# Shaping a Minibinder for Adenylyl-Sulfate Kinase

This site on adenylyl-sulfate kinase from Petrosaviidae posed a mixed chemical problem. A strand offered backbone hydrogen bonds, while the neighboring loop and helices presented hydrophobic side chains among charged ones. A binder had to cover the greasy surface without stranding polar groups away from water. Every structure and outcome below was computed, and none was measured.

Target sequence: MSNIGKSTNILWHNCLIGQSDRQKLLGQKGCVVWITGLSGSGKSTLACALSRELHCRGHLTYVLDGDNLRHGLNRDLSFKAEDRAENIRRVGEVAKLFADAGVICIASLISPYRRDRDACRALLPHSNFIELVILKAYTSLHVQERLKVSLELMIHTNHQLMVR

Starting minibinder: MSREELLEKLKKLLKEYVDDELADEVAESIKNSKSKVVDLDIPYLPDEIEDTLRKIMNADDSSSVHIAILIDPSGKVRIVVIGVDSN

Co-folded model of the target and the binder:
């Protein structure tokens, strides 16, 4: 017996109730909507507006806000480069769990590096990851509404493709 | 670099990935502040195209267009051009 990793003797446990069962119970497909933007870009306002619209349509959603998470899950993380990367990794893992539970998880973060976002996308085995990158430091309410509609359409199309 | 020069650069860069007609349509939509959604048949947006888009949007305060990048579940890149009326 040989082990050179950080953890040893950890076995994966399988439960009888899986993602498909949870999605049937909820009547929806889980996915991640990852919204990247600078502070002040409107990403958090957009995330909340999207969540409200989906909720009014009968969908279970959950918003992961990068700043909110620094008050709890990520309260130990600084703004140093390595801690910013760890912040994104943790949010990706949490988003994966929500999607596996059948929830539409909407993550709103300052995540400027594509490699960090791609690592989060890779966590989802069924390509249930939708990404929006806001390129400008500010978006008007009109622009936010148009981006919300674009995301809603893509979520709707994804649910149809996954069902079929 | 002027907005016109940036648009010509964007057009040239896009033509490496999409047909000439579509590249021209994207550049024209940005120039005329008209909404347009363009699907690229590539797995990610090249850095030089992203940089050029950022420069176009930040060239001056009179810009009436916003550009965002949407990436679908299969990883396909979509450029979303949002025209904003100047009235």

The binder had 87 residues, so all residues numbered above 100 here belong to the target. Initially, the binder's second strand paired with the target strand, Ile69 with Val133 and Ile71 with Glu131. Its third helix gathered around Leu135, and Ile82 lay against the helix bearing Val143, Arg146 and Leu147. Each candidate was made from, and compared with, the working design, meaning the best so far.

## 1. Ile67Leu + Ala68Leu

Ile67Leu + Ala68Leu, both in the second strand, was predicted to impair binding severely and was discarded. Leu68 pressed against target Leu132 and Leu147, which alanine had only grazed, but position 67 loosened its hold on Leu135. Either crowding or that lost packing may have been responsible.

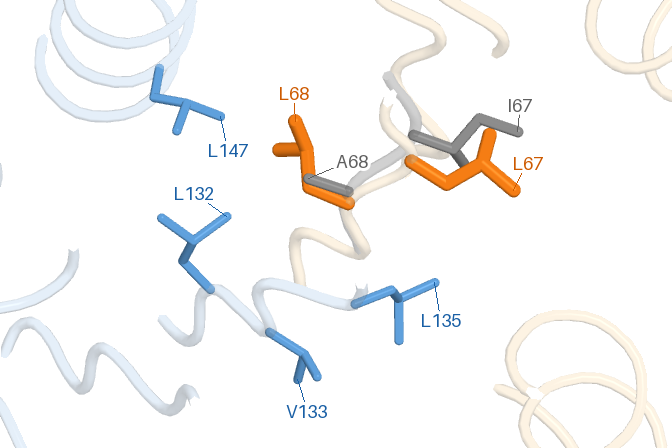
Ile67Leu + Ala68Leu near target Leu132, Val133, Leu135 and Leu147, with old side chains gray, new ones orange and target residues blue. In every panel, a dashed line is a polar contact in that particular model; the description keeps to bonds found in a majority of the models.

## 2. His66Ser + Ser86Asp

His66Ser + Ser86Asp was expected to enhance affinity and became the working design. Ser66 kept only Val143 among histidine's partners, but nearby Ser63, Val65 and Ile67 gained backbone hydrogen bonds to target Lys136 or Leu135. In the binder's previously unengaged tail, Asp86 formed a salt bridge with Arg146 and a backbone hydrogen bond to His142. Either change could have supplied the benefit.

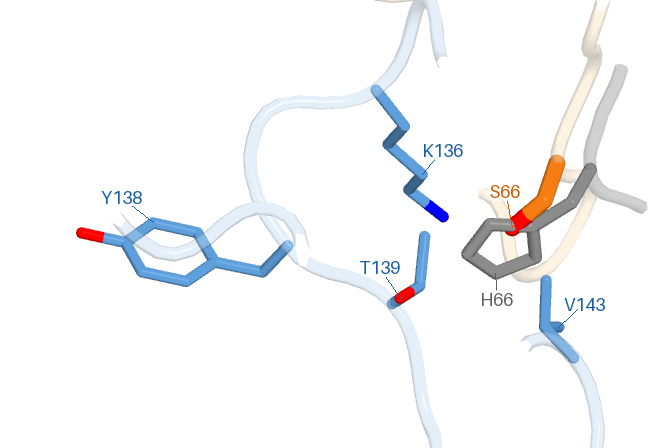
His66Ser beside target Lys136, Tyr138, Thr139 and Val143.

## 3. Ser35Arg + Ile71Tyr

Ser35Arg + Ile71Tyr was computed to be strongly unfavorable and was dropped. Loop residue Arg35 placed a positive charge near target Arg146, suggesting repulsion. Tyr71 preserved the strand pairing with Glu131 and reached Val133, but neighboring Asp72 lost its backbone bond to Arg121.

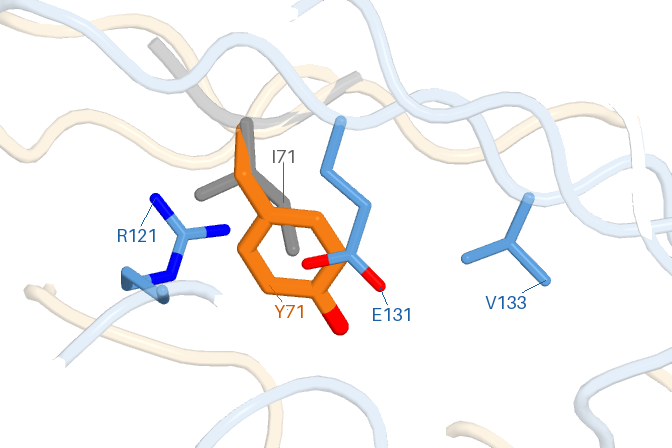
Ile71Tyr with target Arg121, Glu131 and Val133.

## 4. Lys12Glu + Ser66Phe

With Lys12Glu + Ser66Phe, predicted binding was essentially unchanged, and the working design stood. Position 12, in the first helix, had no lasting target contact either way. Phe66 extended beyond Val143 to Lys136, Tyr138 and Leu147, but the backbone bonds of Ser63, Val65 and Ile67 disappeared, perhaps offsetting the added burial.

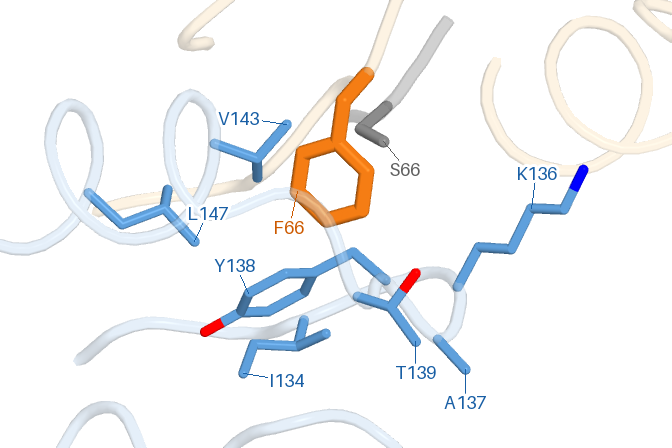
Ser66Phe among target Lys136, Tyr138, Val143 and Leu147.

## 5. Pro46Tyr + Leu53Val

Pro46Tyr + Leu53Val was predicted to destabilize the complex greatly and was rejected. Tyr46 lost proline's faint contact with target Arg114, while Val53 still met Leu135. These contacts explained little, although removing proline can loosen a loop and valine suits a helix less well than leucine.

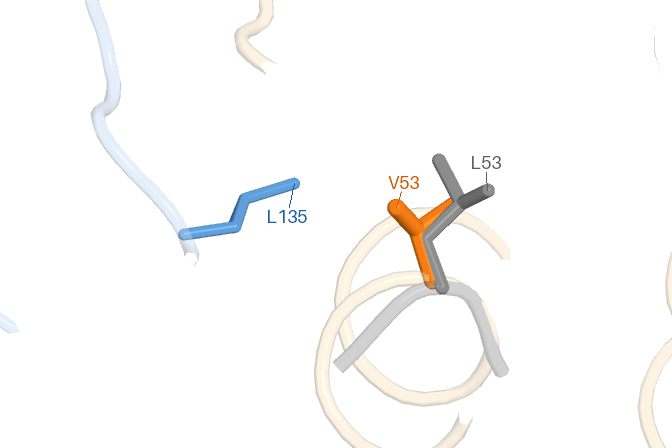
Leu53Val next to target Leu135.

## 6. Leu70Tyr + Pro73Ile

Leu70Tyr + Pro73Ile was expected to reduce affinity and was set aside. Tyr70 retained leucine's partners and added a hydrogen bond to the backbone of target Leu147. In the following loop, Ile73 lost proline's Met154 contact and backbone bond to Ser127. The bulkier pair may have fitted less comfortably against the target helix.

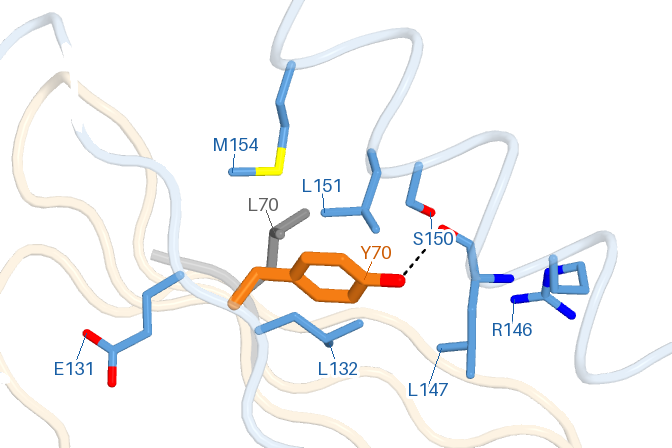
Leu70Tyr with target Leu132, Leu147, Ser150, Leu151 and Met154.

## 7. Tyr44Gly + Leu53Tyr

Tyr44Gly + Leu53Tyr was computed to be highly unfavorable and was not kept. Loop residue Tyr44 had rested on target Arg114, and helical Leu53 on Leu135. The candidate could not be placed reliably on the target, so lost packing and crowding remained only possible explanations.

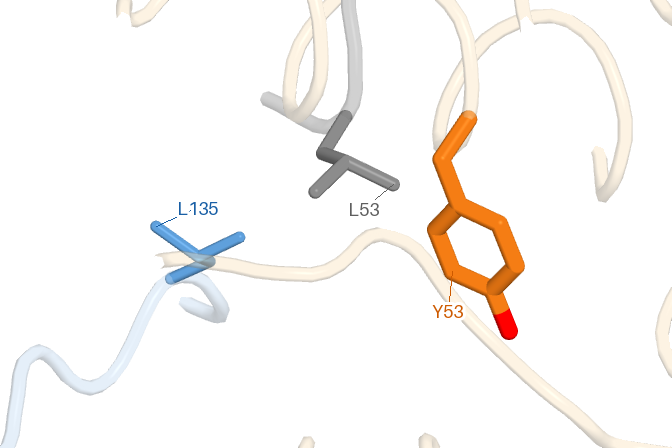
Leu53Tyr, overlaid on the earlier design's pose, beside target Leu135.

## 8. Ser66Phe + Pro73Ser

Ser66Phe + Pro73Ser was predicted to improve binding and became the working design. Phe66 again exchanged nearby backbone bonds for broader packing. Ser73 stayed against target Ser127, gave up Met154 and hydrogen-bonded to Asn158, which proline's side chain could not do. Comparison with candidate 4 pointed toward Ser73, alone or with Phe66, provided that Lys12Glu had been harmless there.

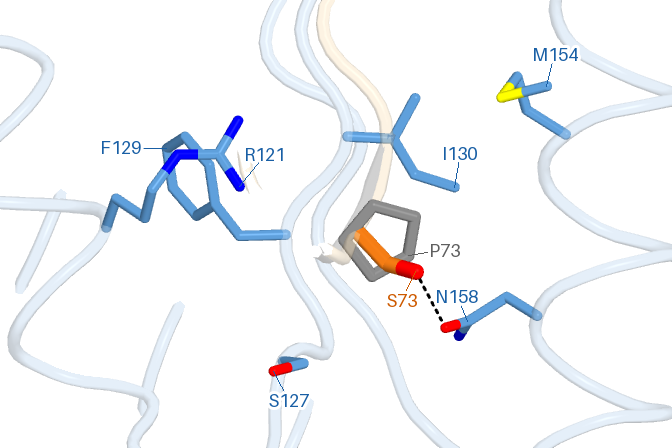
Pro73Ser near target Ser127, Ile130, Met154 and Asn158.

## 9. Ile67Val + Gly75Ser

Ile67Val + Gly75Ser was computed to be roughly neutral and was not adopted. Before and after, strand positions 67 and 75 merely brushed target Leu135 and Arg121, respectively. Such marginal contacts apparently tolerated modest differences in size.

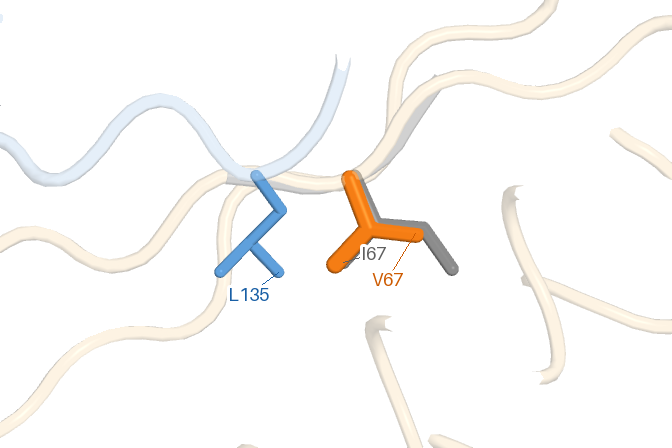
Ile67Val beside target Leu135.

## 10. Leu45Val + Ile82Val

After Leu45Val + Ile82Val, expected affinity was about the same, so the working design remained. Loop residue Val45 gained only a glancing contact with target Arg114. In the third strand, the shorter Val82 kept Val143 and Arg146 but no longer reached Leu147, suggesting that this contact was dispensable.

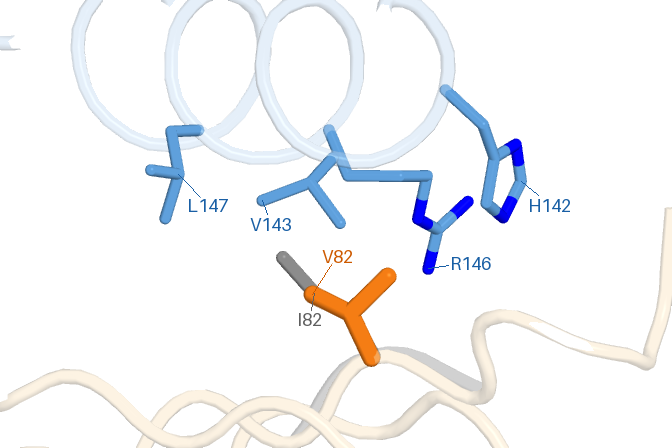
Ile82Val with target His142, Val143, Arg146 and Leu147.

## 11. Asp47Phe + Gly75Leu

Asp47Phe + Gly75Leu was predicted to impair binding and was discarded. Helical position 47 had no persistent partner before or after, while Leu75 lay more fully against target Arg121. The contacts gave no clear cause, though an exposed phenylalanine or the loss of glycine near a turn could have burdened the fold.

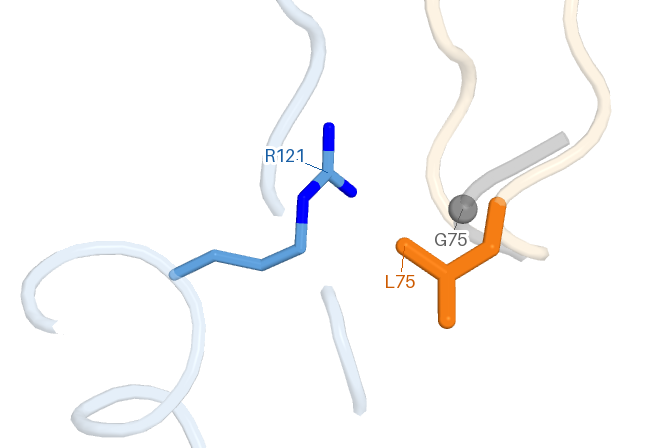
Gly75Leu beside target Arg121.

## 12. Leu70Ile + Asp72Asn

Leu70Ile + Asp72Asn was predicted to destabilize the complex and was dropped. Ile70 kept target Leu132 and Met154 and added Ser150; Asn72 kept its backbone bond to Arg121 and added Met154. However, Ile69 lost its packing against Val133, so altered branching or charge may have disturbed the strand's fit.

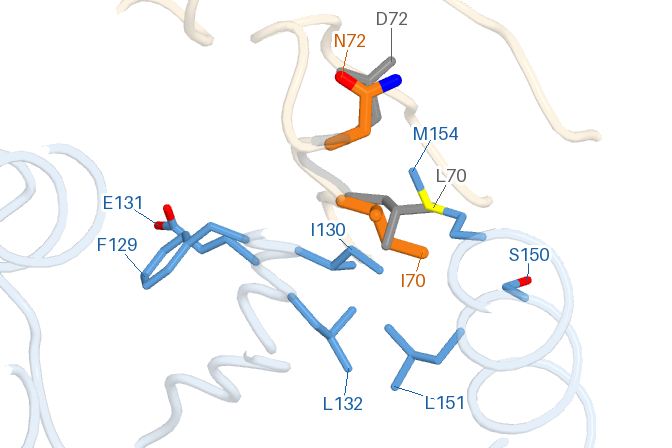
Leu70Ile + Asp72Asn near target Leu132, Ser150 and Met154.

## 13. Phe66Leu + Ala68Leu

Phe66Leu + Ala68Leu was expected to reduce affinity sharply and was rejected. The binder shifted, leaving Leu66 with only target Tyr138, placing Leu68 against Ile134 and separating Leu70 from Met154. Together with candidate 1, this suggested limited room at position 68, although Ala68Leu was never tested alone.

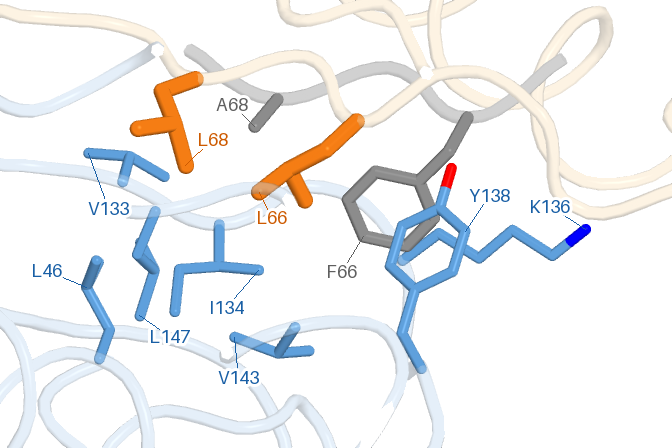
Phe66Leu + Ala68Leu among target Ile134, Lys136, Tyr138, Val143 and Leu147.

## 14. Leu70Phe + Arg78Leu

Leu70Phe + Arg78Leu was computed to be very unfavorable and was set aside. Phe70 added contacts with target Leu147, Ser150 and Leu151, but Ile69 again lost its packing against Val133. In the third strand, Leu78 lacked arginine's contact with Met154. Either the ring's bulk or the loss of the long, charged arginine could have mattered.

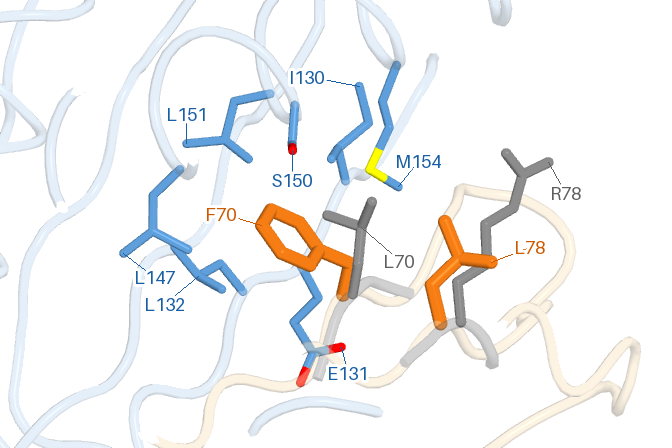
Leu70Phe + Arg78Leu with target Leu132, Leu147, Ser150, Leu151 and Met154.

## 15. Ile71Asp + Val84Thr

Ile71Asp + Val84Thr was predicted to impair binding greatly and was not kept. Asp71 maintained the strand pairing and gained a salt bridge with target Arg121, but put a negative charge beside Glu131, where isoleucine had rested. Repulsion and aspartate's poor strand preference plausibly outweighed the bridge. Loop position 84 lost a faint contact with His142.

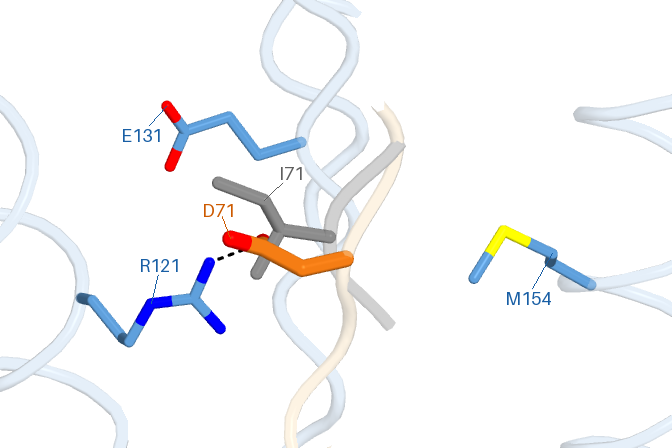
Ile71Asp near target Arg121, Glu131 and Met154.

## 16. Arg54Asn + Ala68Pro

Arg54Asn + Ala68Pro was predicted to destabilize the complex severely and was discarded. In the third helix, the shorter Asn54 lost arginine's hydrogen bond to the backbone of target Leu135 and most of its packing there. Pro68 reached Leu147, but proline lacks an amide hydrogen and may have distorted the strand.

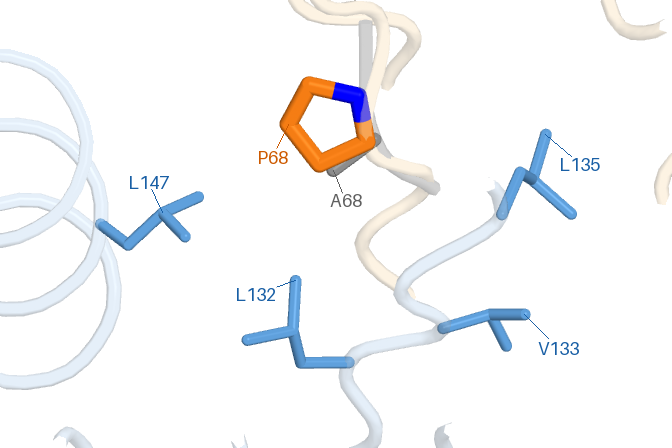
Ala68Pro among target Leu132, Val133, Leu135 and Leu147.

## 17. Asn58Trp + Ile82Trp

Asn58Trp + Ile82Trp was expected to reduce affinity and was dropped. Helical Trp58 lost asparagine's light contact with target Lys136, and Trp82 met the same partners as isoleucine. Meanwhile Tyr44 left Arg114, Glu50 left Leu135 and Met57 lost its bond to Lys136, suggesting that the extra bulk unsettled the interface.

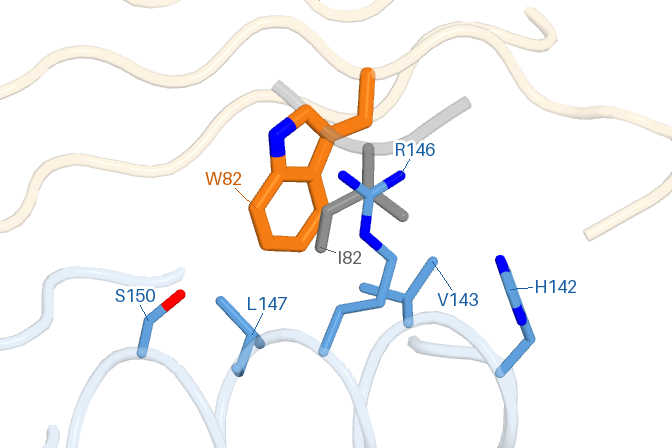
Ile82Trp with target Val143, Arg146 and Leu147.

## 18. Ser35Lys + Leu70His

Ser35Lys + Leu70His was computed to be strongly unfavorable and was rejected. Like arginine earlier, Lys35 brought a positive charge close to target Arg146. His70 hydrogen-bonded to Ser150 but set a polar ring among Leu132, Leu151 and Met154. Repulsion and the cost of shedding water could both have contributed.

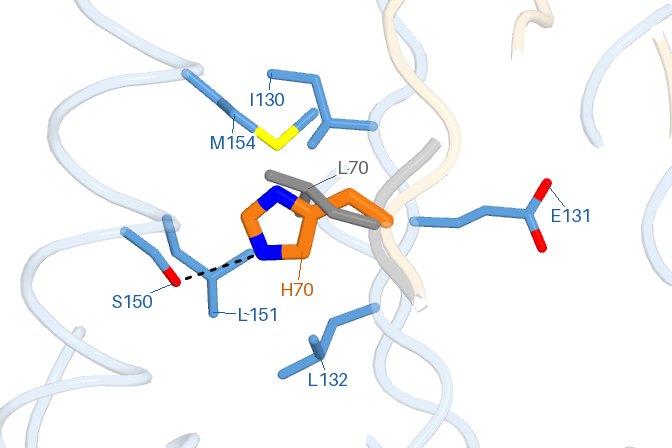
Leu70His among target Leu132, Ser150, Leu151 and Met154.

## What this target wanted from a binder

Candidate 8 was the best overall. It differed from the start by His66Phe + Pro73Ser + Ser86Asp, a combination predicted to improve binding greatly, and its interface was modelled with confidence.

Final minibinder: MSREELLEKLKKLLKEYVDDELADEVAESIKNSKSKVVDLDIPYLPDEIEDTLRKIMNADDSSSVFIAILIDSSGKVRIVVIGVDDN

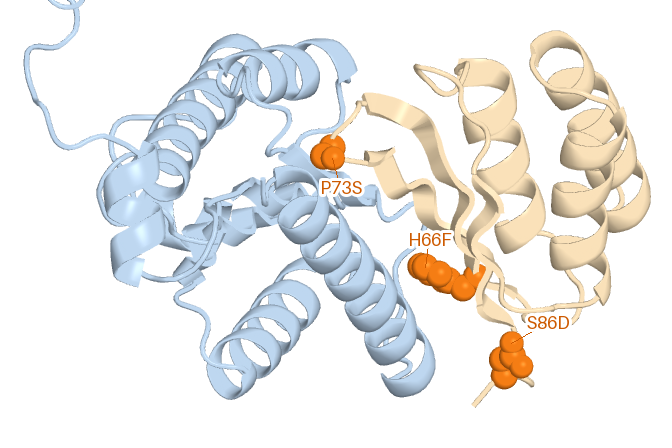
The final complex, with the target pale blue, the binder pale orange and side chains differing from the start as orange spheres.

The predictions favored a binder strand paired with target Val133 and Glu131 through Ile69 and Ile71, with a small residue at 68 and leucine at 70 facing Leu132 and Met154. Glu50, Leu53, Arg54 and Met57 enclosed target Leu135, while a medium-sized aliphatic residue at 82 sufficed against Val143 and Arg146. Around this core, the favored combination had an aromatic ring at 66, a small hydrogen-bonding side chain at 73 near Asn158, and an acid at 86, which formed a salt bridge with Arg146 when introduced, though not in the final model.

Because changes came in pairs, these individual preferences remained inferences. The predictions favored avoiding positive charge at 35 near Arg146, negative charge at 71 beside Glu131, leucine or proline at 68, rings at 70, and disruption of the helix around Leu135.